Target, a bacterial HicA family toxin from a type II toxin-antitoxin system: MNPRKETIRLLEAHGFLLARHGGNHDIYFHPETRLTIPVKRHDFDEDDMRYILKEAKIDKNQMGKRKGKK

Starting binder, a nanobody (VHH): QVQLQESGGGLVQAGGSLRLSCATSTHISSFRRVAWFRQAPGKEREFVAVLFVRFDATDYANSVKNRFTISRDNAKNTVYLQMNSLKPEDTAVYYCAAARNGIYVYDPEGYANWGQGTQVTVSS

A model of the two together, with the target as the first chain:
């Protein structure tokens, strides 16, 4: 799994758009919530993914959410 | 209560440089972002630069890109704006602003904490 590709996929699935290109970051923007999330281009690991999804308020298991919590 | 204090403004000739400072009363890491805005007479306050604190990322208005650099010194609780190749169009009051969230990053409405501003005047 490429964590950067998966992160971008999840951002886009949740309404974020690539708005700008920064130096070492691409800037994603959600037009309804006005939330802005920088995504670095290089040295992207699973900790980066976890942090971005937390800041974007995305549960990475949202599409496969398990029905087990009662 | 958070306090922001700008300094470093002044009069400079076109092509010159200035470095603005924004001293904060708390650790910079307590914010999601710190930004510079500016306001020329008769105009709206406009975005200049932002530091996304926890992402360690920066972004700039197109009009200042490659001329201005936002940076920080965590030990001094200070954010800087290095302004190079200044033009008369850069004449404005420059404001430091900070926020604890990541919404409305490029709008003054997104910031709850503001300094009093520092005047930058660029003569031709």
């Amino acid at each position: 799994m490429n964590p950067r590709k998966e992160t971008i996929r999840l951002l886009e699935a949740h309404g974020f758009l690539l708005a700008r290109h920064g130096g070492n970051h691409d800037i994603y923007f959600h037009p309804e919530t006005r939330l802005t999330i920088p995504v670095k281009r290089h040295d992207f690991d699973e900790d980066d993914m976890r942090y971005i999804l937390k800041e974007a308020k995305i549960d990475k298991n949202q599409m496969g959410k398990r029905k087990g919590k009662k | 209560q958070v306090q922001l204090q700008e300094s470093g403004g002044g009069l400079v000739q076109a092509g010159g440089s200035l470095r603005l400072s924004c001293a904060t009363s708390t650790h910079i890491s307590s914010f999601r972002r710190v930004a510079w805005f500016r306001q020329a007479p008769g105009k709206e306050r406009e975005f200049v630069a932002v530091l996304f604190v926890r992402f360690d990322a920066t972004d700039y208005a197109n009009s200042v890109k490659n001329r201005f650099t936002i940076s920080r010194d965590n030990a001094k609780n200070t954010v800087y704006l290095q302004m190079n190749s200044l033009k008369p169009e850069d004449t404005a009051v420059y404001y430091c602003a900070a926020a604890r969230n990541g919404i409305y990053v490029y709008d003054p409405e997104g910031y709850a904490n503001w300094g009093q501003g520092t005047q930058v005047t660029v003569s031709s």

Residues are numbered sequentially along each chain, without an antibody numbering scheme. The target site spanned strand residues A19 to H21, H25, I27, F29 and R34 to P38, adjoining loops, and helical residues Y51, I52 and E55. The binder's CDR3 paired backbone to backbone with target R34 and T36, CDR2 covered target P38 and reached R20, and CDR1 formed a salt bridge with target E55.

All structures here were modeled, so every effect on binding is a prediction, not a measurement. Each variant was built on the best design so far, the incumbent, and compared with it.

## Variant 1: I103L

I103L, in CDR3, was predicted to weaken binding. Isoleucine lay against target R34 and L35, whereas leucine kept only L35. Moving the side-chain branch outward probably spoiled the fit, although hydrogen bonds also shifted elsewhere.

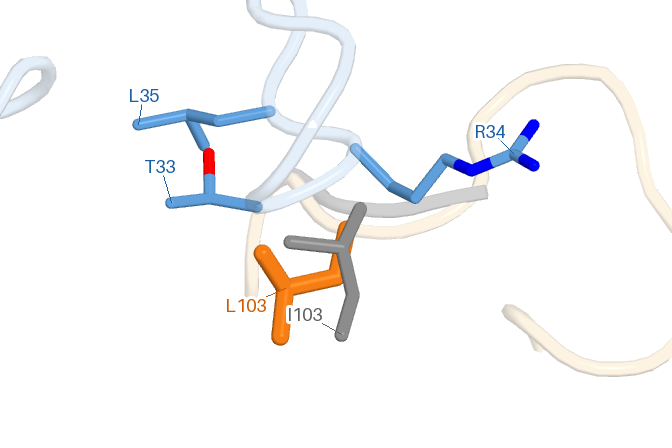
I103L beside target T33, R34 and L35, with the old side chain gray, the new one orange and target residues blue. Dashes in these pictures mark polar contacts in a single prediction; the text counts only contacts that most of the models share.

## Variant 2: R54W

Predicted affinity fell with R54W in CDR2. Arginine only grazed target Y51, while tryptophan rested against it, and binder K65 lost its hydrogen bond to the backbone of target H21. The added aromatic contact brought no net benefit, for reasons the contacts left unclear.

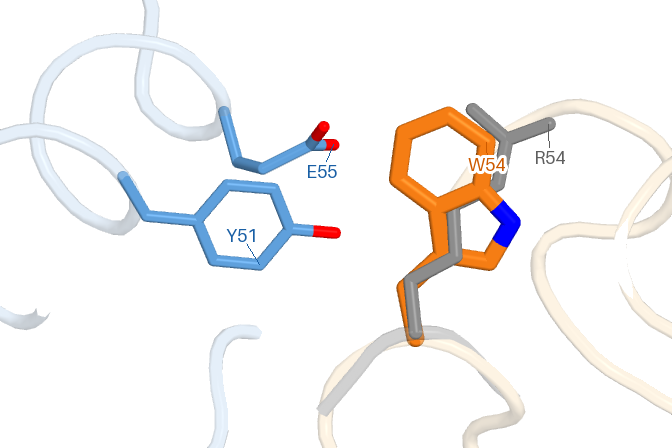
R54W beside target Y51 and E55.

## Variant 3: V105P

The CDR3 edit V105P was predicted to stabilize the complex and became the incumbent. Proline touched target T36, as valine had. Around it, binder R33 gained a hydrogen bond to the T36 backbone, and binder F52 and Y104 reached target I27 and F29, respectively, though the K65 bond was lost. Proline restricts the backbone and may have held the loop in a favorable shape.

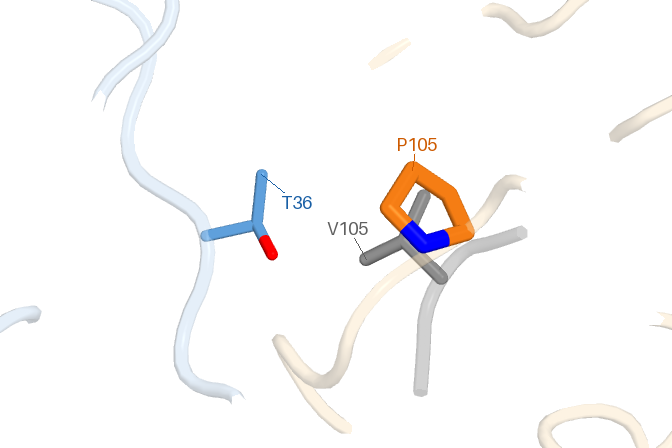
V105P beside target T36.

## Variant 4: G110N

G110N, in CDR3, left predicted affinity about the same and was not kept. Glycine had no steady target contact. Asparagine brushed target R34, while binder Y104 lost its side-chain contact with that arginine.

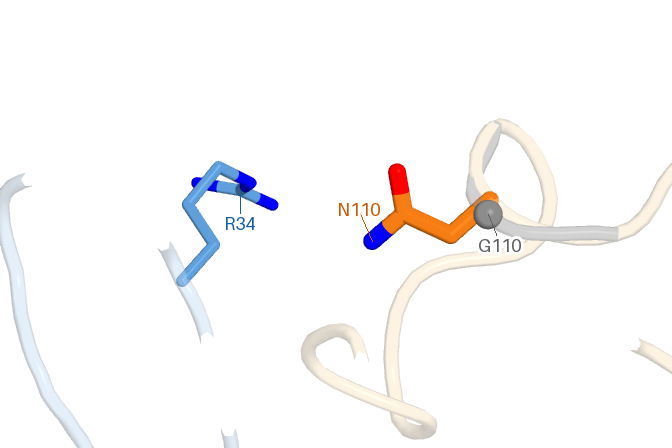
G110N beside target R34.

## Variant 5: P105Q

With P105Q, the binder was predicted to bind far more weakly. Glutamine still touched target T36 and added a hydrogen bond to it, but binder R33 and the Y104 backbone lost theirs. This suggested that loop shape mattered more here than a polar side chain.

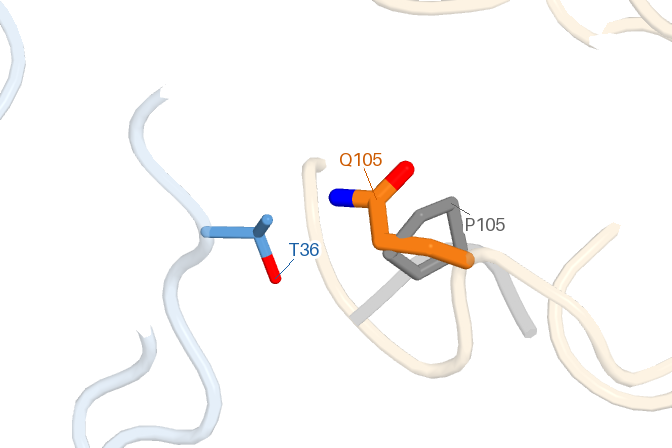
P105Q beside target T36.

## Variant 6: D107Y

D107Y, in CDR3, was predicted to be very harmful. Aspartate formed a salt bridge with target R34, whereas tyrosine found no steady partner. The contacts gained with V105P also vanished, so the bulky, uncharged ring may have disturbed the whole loop.

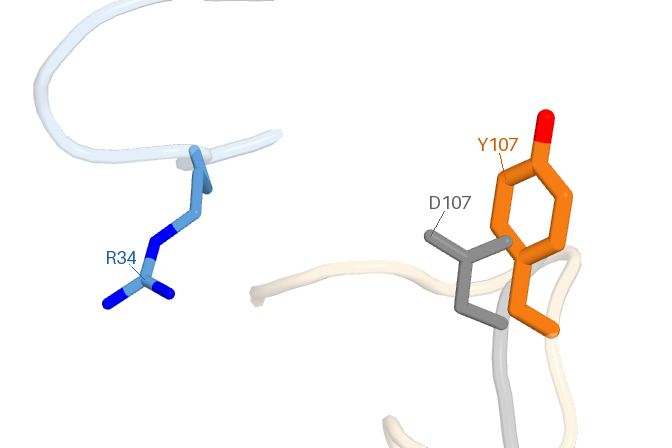
D107Y beside target R34.

## Variant 7: Y104W

Predicted affinity rose with Y104W in CDR3, which joined V105P in the incumbent. Tryptophan preserved tyrosine's contacts with target F29 and R34 and its backbone hydrogen bonds to R34 and T36, and it also reached target A19. The larger ring probably covered this nonpolar patch more fully.

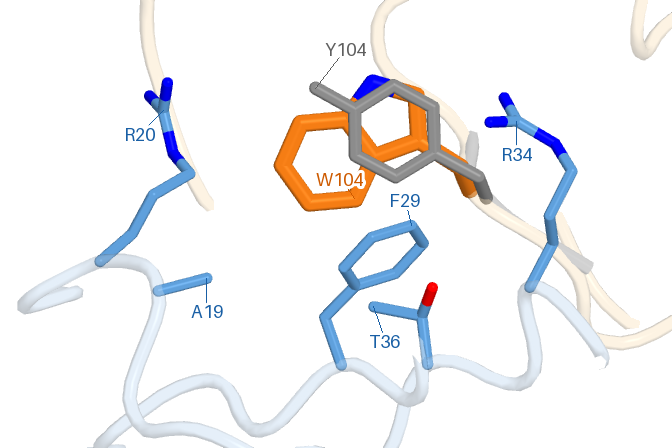
Y104W among target A19, R20, F29, R34 and T36.

## Variant 8: G110N

Tried alongside W104, G110N was predicted to be harmless but unhelpful, and glycine stayed. Asparagine now made a hydrogen bond to target R34, which glycine had not contacted, but binder W104 no longer lay against that arginine. One interaction may simply have replaced the other.

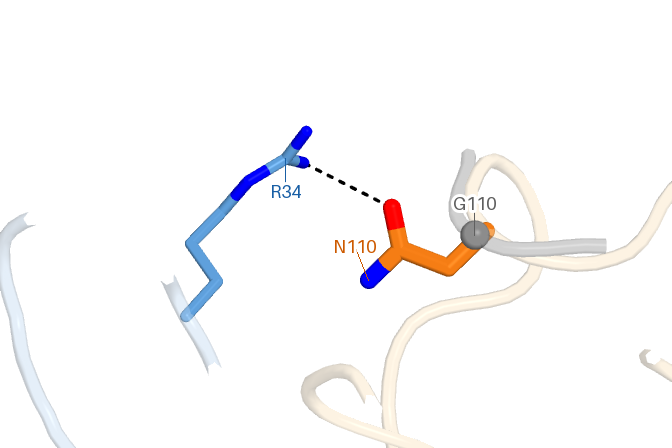
G110N beside target R34.

## Variant 9: V34I

The CDR1 edit V34I made no real difference to predicted binding and was not adopted. Neither valine nor the slightly larger isoleucine had steady contact with the target, consistent with a position outside the interface.

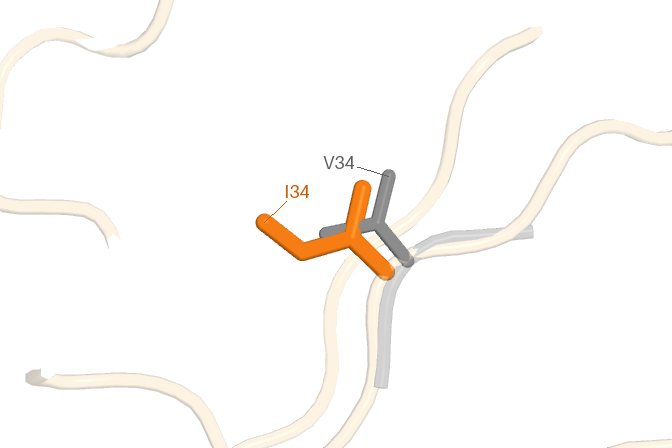
V34I, with no target residue close enough to be drawn.

## Variant 10: D59N

D59N, in CDR2, was expected to bind about as well as the incumbent, which stayed. Aspartate's salt bridge with target R20 became a hydrogen bond, and asparagine also touched target I27 and bonded to the H21 backbone. Binder Y106 lost its hydrogen bond to R20. The charge seemed dispensable when a similarly sized polar group replaced it.

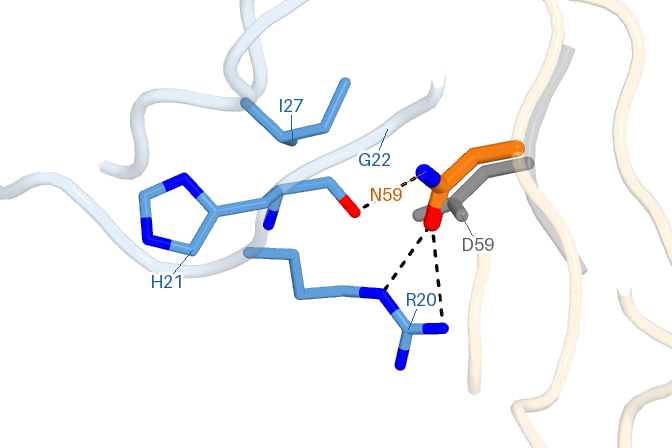
D59N among target R20, H21, G22 and I27.

## Variant 11: W104F

W104F was expected to give a weaker binder. Phenylalanine kept the backbone hydrogen bonds and the contacts with target F29 and R34, but fell short of A19. Like tyrosine, it lacked tryptophan's reach, supporting the idea that ring size mattered.

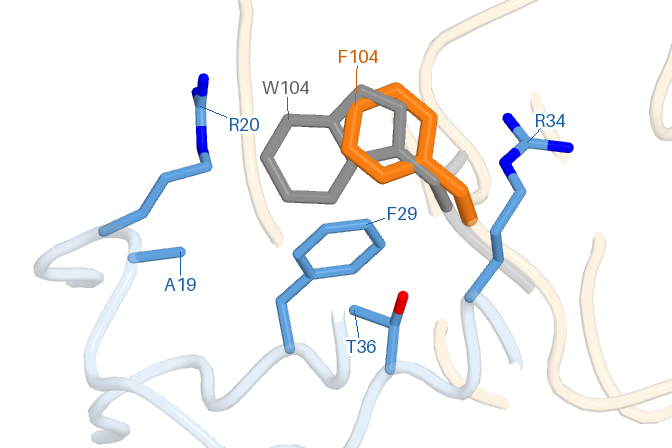
W104F among target A19, R20, F29, R34 and T36.

## Variant 12: F55I

The CDR2 edit F55I was predicted to destabilize the complex. Phenylalanine spanned target I37, P38, Y51 and E55, while isoleucine retained only P38 and Y51. Binder A57 also lost contact with P38, and binder Y106 its hydrogen bond to target R20. Hydrophobicity alone apparently could not replace a broad ring between strand and helix.

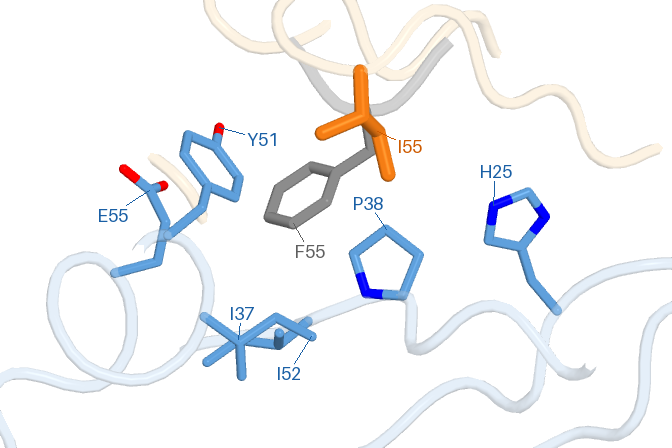
F55I among target H25, I37, P38, Y51, I52 and E55.

## Variant 13: R32K

Predicted affinity held steady with R32K in CDR1, and arginine was retained. Both side chains formed a salt bridge with target E55, so either long, positive residue seemed to serve.

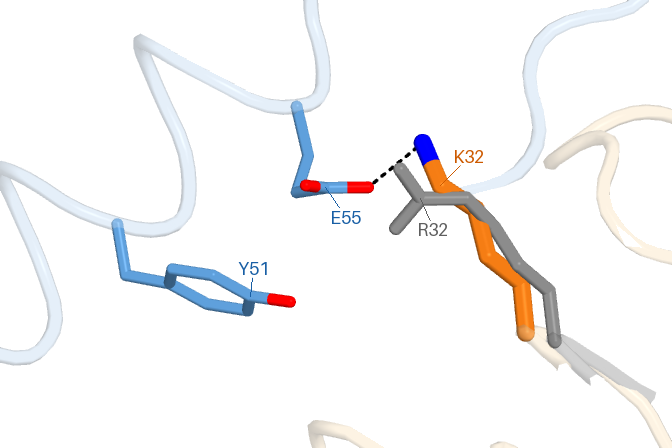
R32K beside target Y51 and E55.

## Variant 14: F55S

F55S was predicted to bind more weakly. Small, polar serine gave up the ring's contacts with target I37, Y51 and E55 and only skimmed P38. As with isoleucine, poorer coverage of this surface was the likely cost.

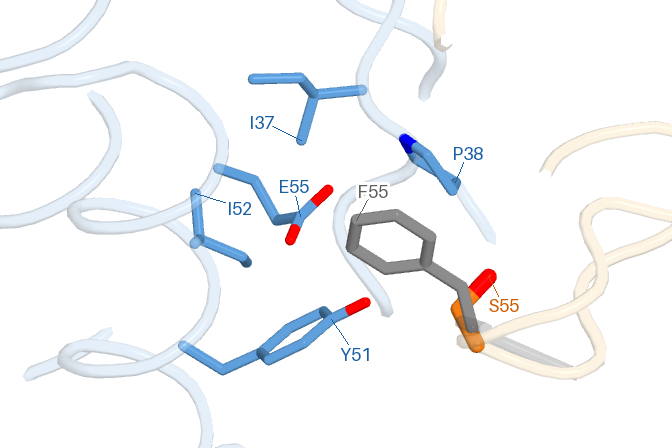
F55S among target I37, P38, Y51, I52 and E55.

## Variant 15: Y106E

Predicted affinity fell sharply with Y106E in CDR3. Tyrosine both lay along target R20 and hydrogen-bonded to it, whereas glutamate formed a salt bridge. Binder W104 shifted from target R34 toward R20 and T36, and hydrogen bonds from binder R33 and Y60 disappeared. The charge pair apparently could not make up for the lost ring and rearranged surroundings.

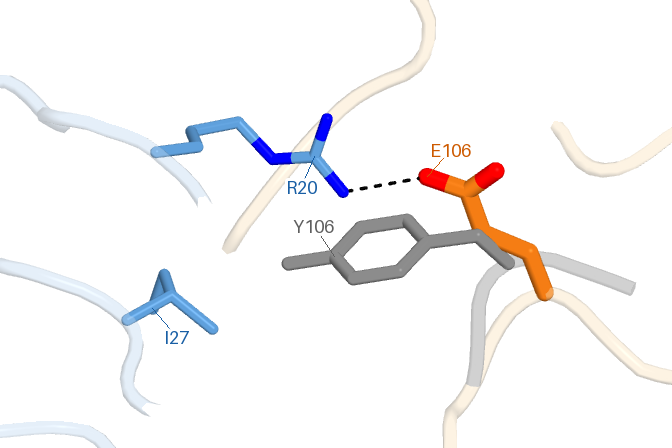
Y106E beside target R20 and I27.

## Variant 16: D59R

D59R was expected to give a far weaker binder. The variant could not be placed reliably on the target, so its contacts were unknown. Replacing the acidic partner of target R20 with a long, positive side chain plausibly brought repulsion and crowding.

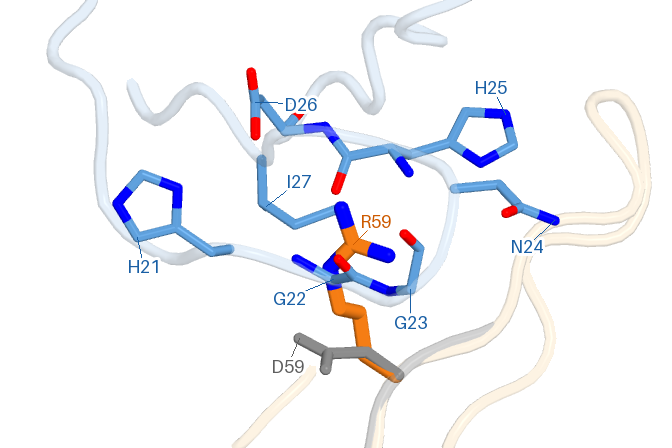
D59R laid onto the earlier design's pose, beside target H21 through I27.

## Variant 17: D59P

D59P was predicted to destabilize the complex severely. Again, no trustworthy binding arrangement emerged. Proline cannot reproduce the polar bonds that aspartate or asparagine made with target R20, and it may also have distorted the binder's backbone.

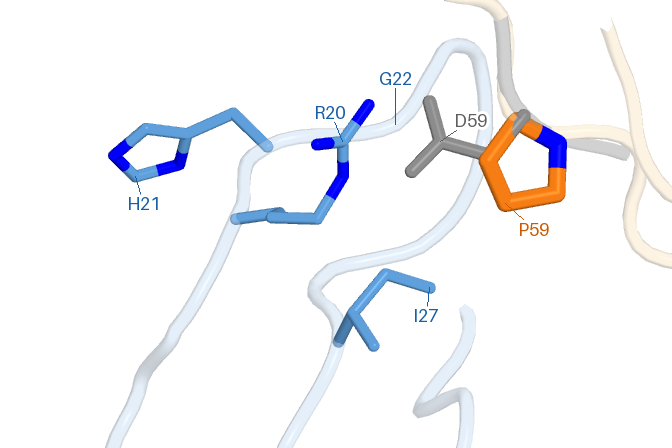
D59P laid onto the earlier design's pose, beside target R20, H21, G22 and I27.

## Variant 18: D107E

D107E was predicted to be neutral and was not kept. In this incumbent, aspartate made only marginal contact with target R34, while the longer glutamate formed a salt bridge. Since that brought no gain, the earlier tyrosine penalty probably reflected more than a missing bridge.

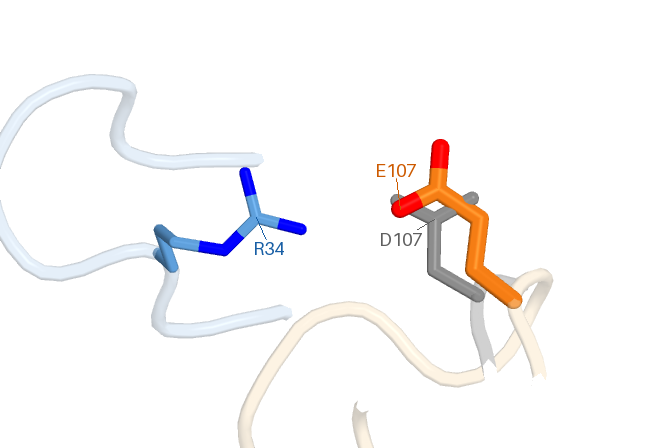
D107E beside target R34.

## What the target wants

The best design carried V105P+Y104W and was predicted to bind far more tightly than the start: QVQLQESGGGLVQAGGSLRLSCATSTHISSFRRVAWFRQAPGKEREFVAVLFVRFDATDYANSVKNRFTISRDNAKNTVYLQMNSLKPEDTAVYYCAAARNGIWPYDPEGYANWGQGTQVTVSS

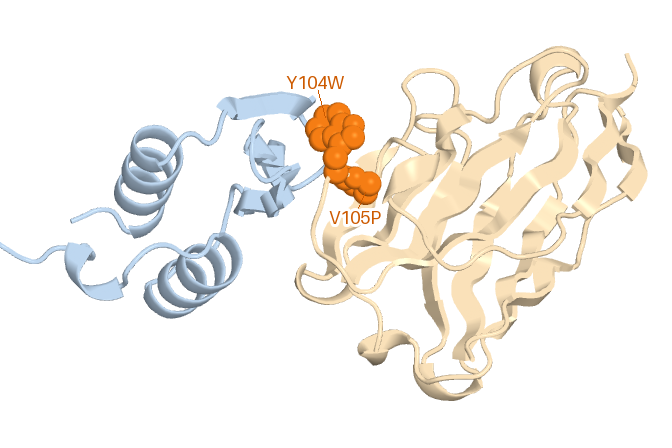
The whole final complex, with the target pale blue, the binder pale orange and side chains that differ from the start as orange spheres.

The predictions favored a CDR3 whose backbone bonded to target R34 and T36 through binder G102 and W104. Within that loop, they preferred isoleucine at 103, tryptophan at 104 to cover target A19 and F29, and proline at 105, probably for loop shape.

Around target R20, they favored tyrosine at binder position 106 and a short polar residue, aspartate or asparagine, at 59. Binder position 55 did best with phenylalanine spanning target I37, P38, Y51 and E55. Either arginine or lysine suited binder position 32, opposite target E55, and either acid suited 107, near target R34. The edits tried at binder positions 34 and 110 mattered little.

The predictions argued against smaller side chains at binder positions 55 and 104, arginine or proline at 59, tryptophan at 54 and tyrosine at 107. They also argued against buying a new hydrogen bond or salt bridge at the expense of the surrounding fit, as with glutamine at 105 or glutamate at 106.